Biochemist: The target is a RelE/ParE family toxin of a type II toxin-antitoxin system from Planctomycetia.

Target sequence: MKYEVVLSLEAVEDVLRITITSQAKAEVVKAAKQIQEALCDDPAGAGEHLSEGLYFIDREPLRGFYTIDKDEMTVEIVQVKLV

Starting nanobody: QVQLVESGGGLVQAGDSLRLSCAASGRTRSIATMAWFRQAPGKEREFVAAIQLIVSITYYADSVRGRFTISKDNAKNTVNLRMNSLKSEDTAIYYCAASKGFFNFESPEAEDYDYWGQGTQVTVSS

Computed backbone of the complex, before any changes:
Amino acid sequence: MKYEVVLSLEAVEDVLRITITSQAKAEVVKAAKQIQEALCDDPAGAGEHLSEGLYFIDREPLRGFYTIDKDEMTVEIVQVKLV
Amino acid sequence: QVQLVESGGGLVQAGDSLRLSCAASGRTRSIATMAWFRQAPGKEREFVAAIQLIVSITYYADSVRGRFTISKDNAKNTVNLRMNSLKSEDTAIYYCAASKGFFNFESPEAEDYDYWGQGTQVTVSS
Repeated sequence: MKYEVVLSLEAVEDVLRITITSQAKAEVVKAAKQIQEALCDDPAGAGEHLSEGLYFIDREPLRGFYTIDKDEMTVEIVQVKLV
Repeated sequence: QVQLVESGGGLVQAGDSLRLSCAASGRTRSIATMAWFRQAPGKEREFVAAIQLIVSITYYADSVRGRFTISKDNAKNTVNLRMNSLKSEDTAIYYCAASKGFFNFESPEAEDYDYWGQGTQVTVSS
């Protein structure tokens, strides 16, 4: 059984902003897809724990920040930044 | 899983309008983008319009820009395609599609879409 990955409004706006300003738009989109795919199976193992239920994962040029709800089998990406 | 069901197709005259609807059900919280594609006899499936459901940004193929409008109804998990000034060239099976990834903001590529409806026929006679 796989986790459903959802995006907060802030995370969507982050990726949109990064994509619009990027000269390598395809690379940004590919990285975002890779983050989403990596979090479907084992989100606790795929990234690194930061604090109190917050994790991050890097797929260059992106860092995604996310939370895990094990009861709902849901990962929420709450913020995305360039790294 | 997500299921997509199209409705609203039919036979109309050139110059007429039609409204297509796509209802999504299932685990729809993970859906980021919904789109319409179409396939005319003997042609490859082509992109028509898309809407990013979270930020409501829309994209259109050049062939329909100014004539077609994609919109969403948040209360019903539906996406609509209002088609004005229909031409015989618009005759096709229209497919609803949905994607889980936010990376589809500006991508008209069919392979970026995870879920597909069965299609609804639109026929425009002259």

Structural biologist: All structures and outcomes here are computed predictions, plausible but unconfirmed by measurement.

Biochemist: Numbering sequentially along each chain, does the nanobody swap F102L improve binding?

Structural biologist: No, predicted binding declines. Phe102 in CDR3 rests against the target's Leu7, Val15 and Ala32. Leucine is hydrophobic too, but the variant cannot be placed reliably, so the cause is unclear. The starting design remains the incumbent, our best so far.

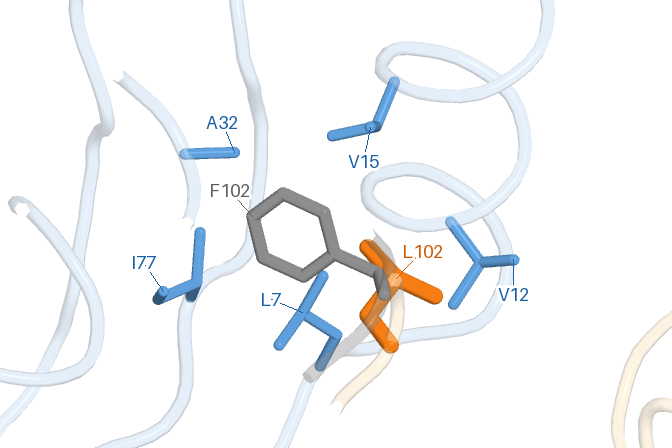
F102L near target Leu7, Val15 and Ala32, with the old side chain gray, the new orange and target residues blue. Dashes in these pictures mark polar contacts in a single prediction; the discussion ignores those that don't recur across predictions.

Biochemist: How do I54K and V55L in CDR2 change affinity?

Structural biologist: They probably raise it, and both are kept. Lys54 retains isoleucine's contacts with target Leu9 and Val12 and adds a hydrogen bond to the Leu7 backbone. Leu55 reaches target Leu16 as well as Val12. Either longer side chain could be responsible.

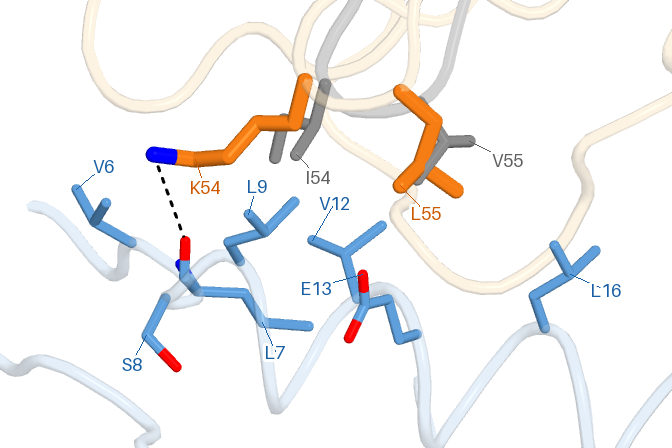
I54K and V55L beside target Leu7, Leu9, Val12 and Leu16.

Biochemist: Would R27K with F105R bind less well than the incumbent?

Structural biologist: Yes, less well, by prediction. Arg27 in CDR1 forms a salt bridge with target Glu4 and a hydrogen bond to the Met73 backbone, while Phe105 in CDR3 lies against target Leu16. The variant's placement is uncertain, and neither swap can be blamed alone.

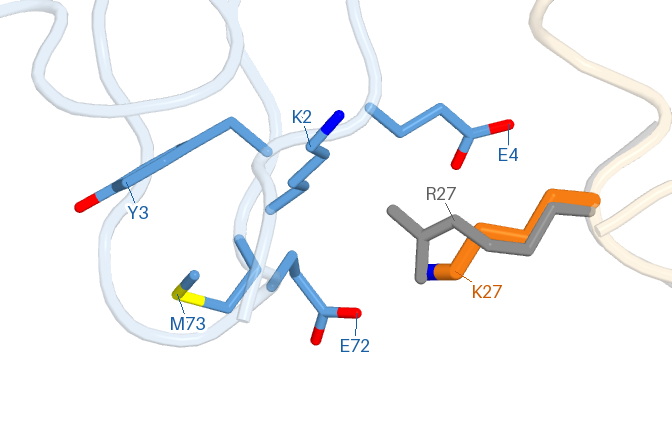
R27K near target Glu4 and Met73.

Biochemist: Does L55Q with F105K improve on the incumbent?

Structural biologist: No, modelled binding declines sharply, with no dependable pose. Leu55 covers target Val12 and Leu16, and Phe105 also meets Leu16. Making both polar may leave this hydrophobic helix face poorly covered.

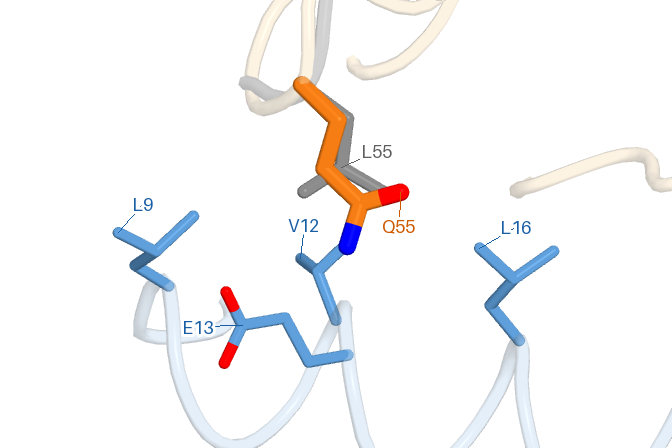
L55Q overlaid on the earlier pose, near target Val12 and Leu16.

Biochemist: What do K54W, F102N and F105W do to affinity?

Structural biologist: They probably lower it greatly. Tryptophan replaces the lysine bonded to the target's Leu7 backbone, and the phenylalanines on target Leu7 and Leu16 change too. Without a trustworthy pose, I cannot say which matters.

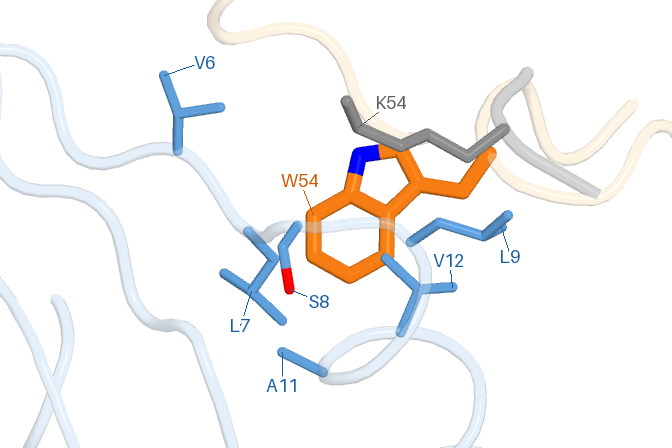
K54W overlaid on the earlier pose, near target Leu7, Leu9 and Val12.

Biochemist: Would R27E alone weaken binding?

Structural biologist: Yes, that is the prediction. The new contacts are uncertain, but swapping the positive partner of target Glu4 for a negative one plausibly turns attraction into repulsion.

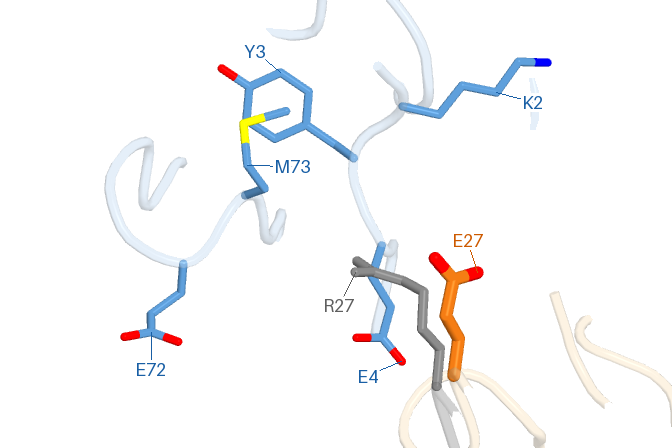
R27E near target Lys2, Glu4 and Met73.

Biochemist: Does combining F102V, F105E and D112N in CDR3 improve binding?

Structural biologist: Yes, predicted binding improves, and all three carry forward. Phe102 touches target Leu7, whereas Val102 sits against Val12, Val15 and Leu16, perhaps fitting that helix better. Glu105 gives up the Leu16 contact, Asn112 newly grazes target Lys33, and the binder's Leu55 gains target Leu9. This step cannot separate their contributions.

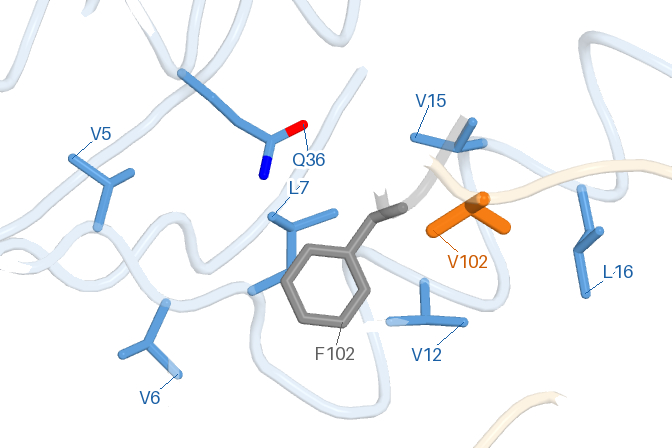
F102V among target Leu7, Val12, Val15 and Leu16.

Biochemist: How does K100R change affinity?

Structural biologist: It probably leaves it unchanged, so Lys100 stays in CDR3. Both residues bond to target Gln36 through their own backbone. Arginine adds a salt bridge to target Glu37, but an extra contact need not bring a gain.

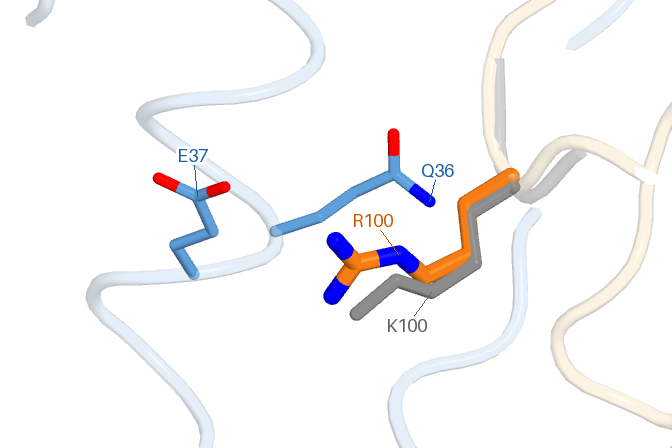
K100R beside target Gln36 and Glu37.

Biochemist: Would S30A with F103H bind less well?

Structural biologist: Yes, it is expected to. Ala30 in CDR1 preserves serine's backbone hydrogen bond to target Glu4 and also leans on it. Phe103 in CDR3 presses on target Val29, while the more polar histidine only brushes Val29 and Leu16. That looser fit may be the cost, though the swaps come together.

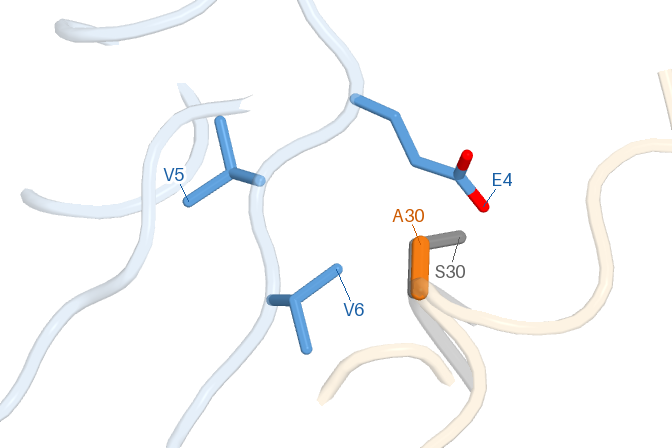
S30A beside target Glu4, Val5 and Val6.

Biochemist: Is binding improved by R27N with N112Q?

Structural biologist: No, computed binding declines. Asn27 still touches target Glu4 but lacks the hydrogen bond Arg27 now makes to the Lys2 backbone. New bonds from Gln112's backbone to target Lys33 and from binder Arg29 to target Thr74 apparently do not compensate.

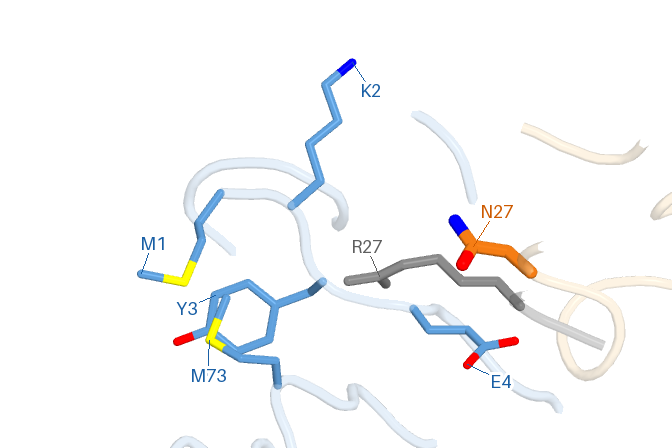
R27N near target Lys2 and Glu4.

Biochemist: How does R27N with S30R change affinity?

Structural biologist: It probably lowers it steeply, and no reliable pose emerges. Arg27 and Ser30 bond to target Lys2 and Glu4, respectively. Shortening one while enlarging the other may disturb CDR1's fit there.

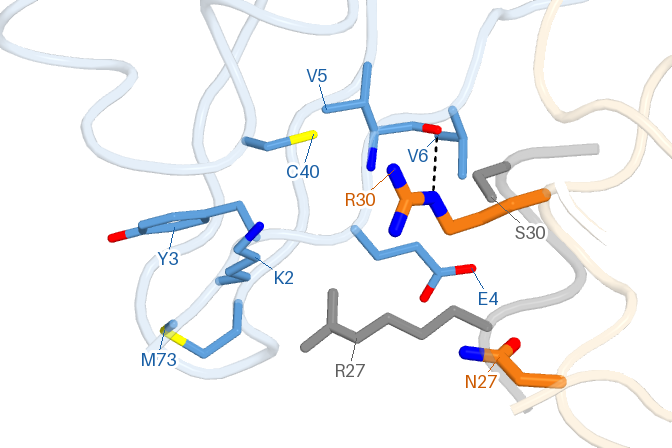
S30R and R27N near target Lys2, Glu4 and Val5.

Biochemist: Would R29G bind less well than the incumbent?

Structural biologist: Yes, far less well in the prediction. Glycine keeps this CDR1 position's backbone bond to target Glu4 but loses arginine's packing against Glu4 and Val6, and may loosen the loop. Binder Lys54 regains its bond to target Leu7, evidently without making up the loss.

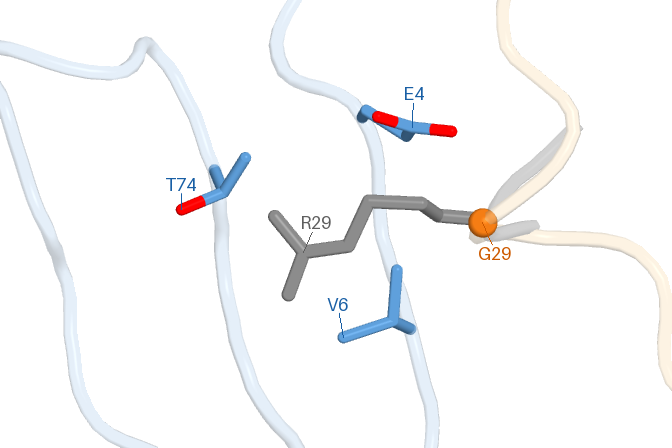
R29G beside target Glu4, Val6 and Thr74.

Biochemist: Do S107T and P108L in CDR3 improve binding?

Structural biologist: Yes, modelled binding improves, making this the incumbent. Ser107 has no lasting contact, whereas threonine, with its extra methyl, meets target Lys25 and Val29. Binder Glu106 also gains a salt bridge to that lysine. Neither residue at 108 holds a target contact, though an effect on loop shape is possible.

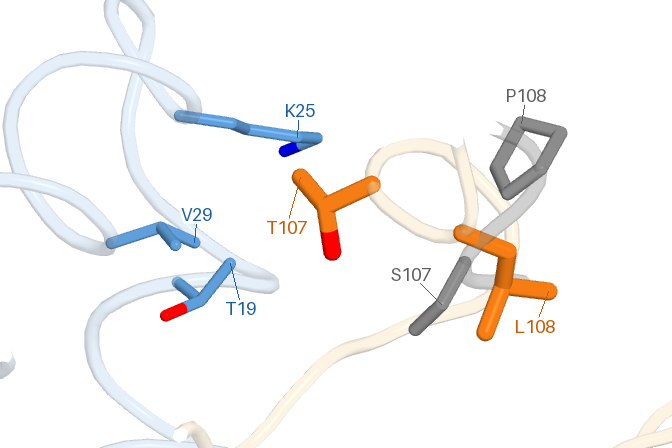
S107T and P108L near target Lys25 and Val29, with the old binder overlaid on the new pose.

Biochemist: What happens to affinity with T28N and D114Y?

Structural biologist: It probably falls a long way. Thr28 in CDR1 only skims target Glu4, but Asp114 in CDR3 forms a salt bridge with target Lys33. Losing that charge is a plausible cause, though paired swaps and an uncertain pose leave it open.

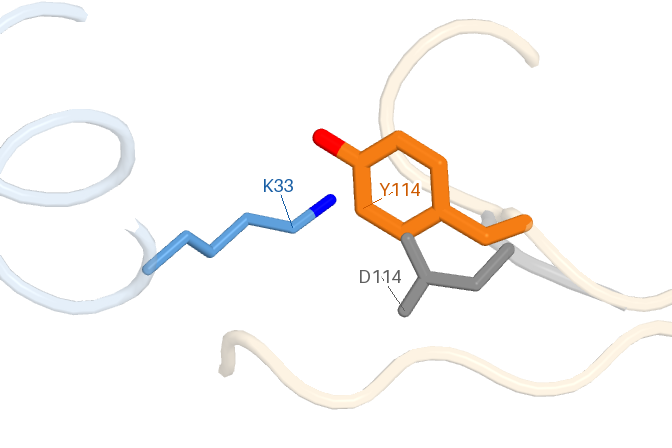
D114Y overlaid on the earlier pose, beside target Lys33.

Biochemist: Would N104V bind less well?

Structural biologist: No, it is predicted to bind better, and it is kept. Asn104 in CDR3 lightly brushes target Leu16, Thr19, Ile20 and Lys25; valine settles against Thr19 and Ile20. A nonpolar side chain seems to suit that patch, even though binder Glu106 loses its salt bridge.

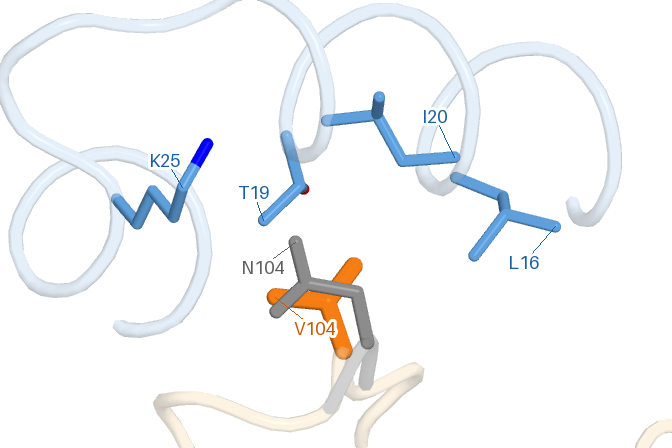
N104V beside target Thr19 and Ile20.

Biochemist: Do A32V, Q52N and G101F improve on the incumbent?

Structural biologist: No, predicted binding declines. Val32 in CDR1 trades a faint contact with target Leu7 for packing on Val12, which the shortened Asn52 in CDR2 now hardly reaches. Phe101 in CDR3 lies against target Ala32, Lys33 and Gln36. Despite some new bonds elsewhere, binder Arg29 loses target Val6, and Lys54 loses target Ser8 and Leu9, suggesting a shifted fit.

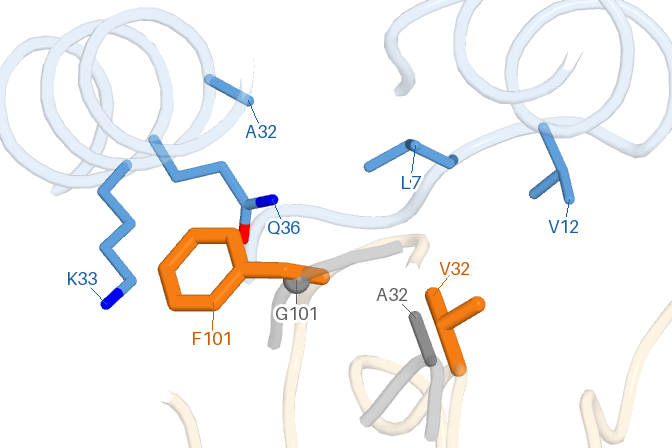
G101F and A32V near target Val12, Ala32, Lys33 and Gln36.

Biochemist: How does G101F alone change affinity?

Structural biologist: It probably lowers it greatly. Glycine merely grazes target Lys33 and Gln36, while the ring contacts both and Ala32. New polar contacts appear, but binder Arg29, Gln52 and Thr107 lose their packing on target Val6, Val12 and Lys25, respectively. The bulk may push the nanobody out of position.

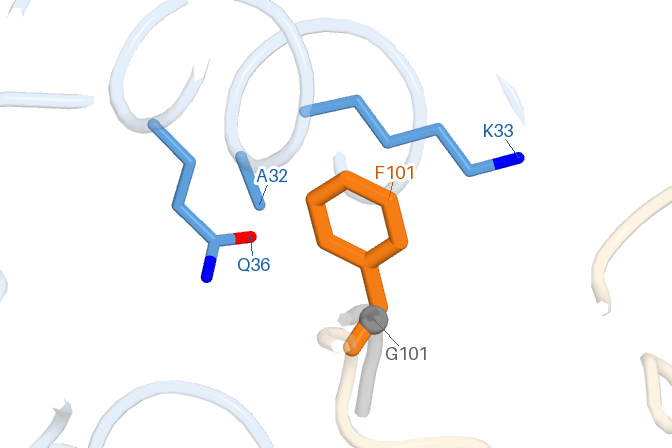
G101F beside target Ala32, Lys33 and Gln36.

Biochemist: Would G101F with A110P bind less well than the incumbent?

Structural biologist: Yes, far less well, as modelled. Phe101 makes the same contacts, CDR3 position 110 has no stable contact before or after, and binder Asp114 loses its salt bridge to target Lys33. Proline offers no rescue.

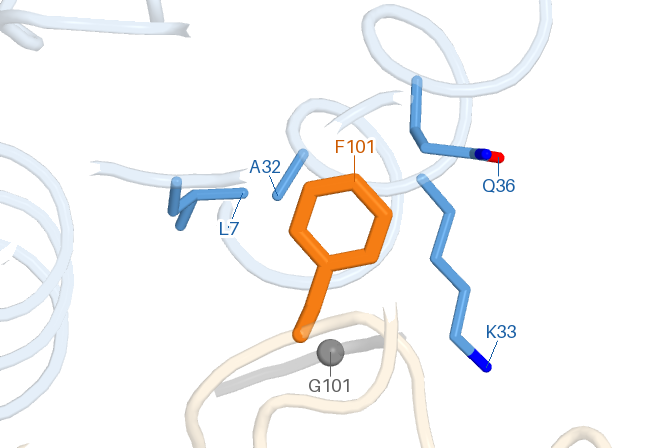
G101F near target Leu7, Ala32, Lys33 and Gln36.

Biochemist: Does S30Y improve binding?

Structural biologist: No, expected binding drops sharply, and the pose becomes uncertain. Ser30 holds target Glu4 through its backbone, and such a close approach may leave little room for a ring.

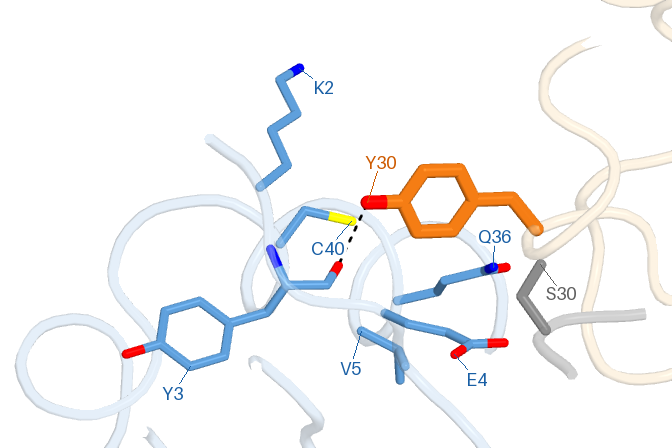
S30Y near target Tyr3, Glu4 and Val5.

Biochemist: Which design comes out best overall?

Structural biologist: The one carrying I54K, V55L, F102V, N104V, F105E, S107T, P108L and D112N. It is predicted to bind far better than the start, with a confidently modelled interface.

Its sequence: QVQLVESGGGLVQAGDSLRLSCAASGRTRSIATMAWFRQAPGKEREFVAAIQLKLSITYYADSVRGRFTISKDNAKNTVNLRMNSLKSEDTAIYYCAASKGVFVEETLEAENYDYWGQGTQVTVSS

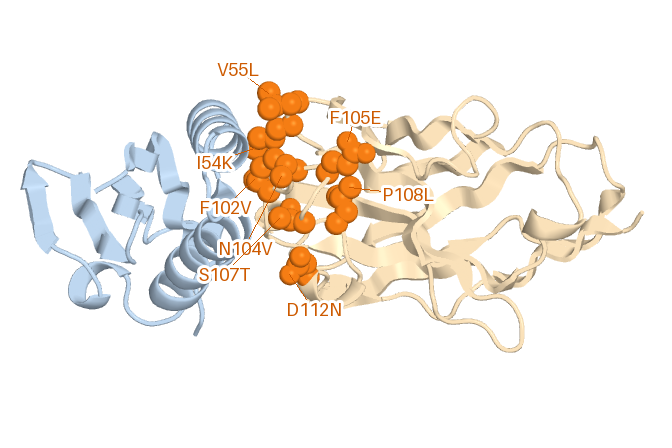
The final complex, with the target pale blue, the binder pale orange and changed side chains as orange spheres.

Biochemist: What does this target want from a binder?

Structural biologist: The predictions favor nonpolar packing along the target's helix from Leu9 to Ile20, supplied by the binder's Leu55, Val102, Val104 and the long chain of Lys54, with Gln52 alongside. Only Val104's benefit is isolated. Around target Lys2, Glu4 and Val6, they favor arginines at binder positions 27 and 29 and a small residue at 30. On the helix from target Lys25 to Gln36, they favor packing by the binder's Phe103, Glu106 and Thr107, backbone bonds from 100 and 112, and a negative charge at 114 facing Lys33.

They disfavor reversing the charge at binder position 27, removing the side chain at 29, leucine at 102, and aromatic bulk at 30 or 101. Polar replacements at 55 and 103 and the loss of Asp114 also look worth avoiding, though that evidence comes only from combined swaps.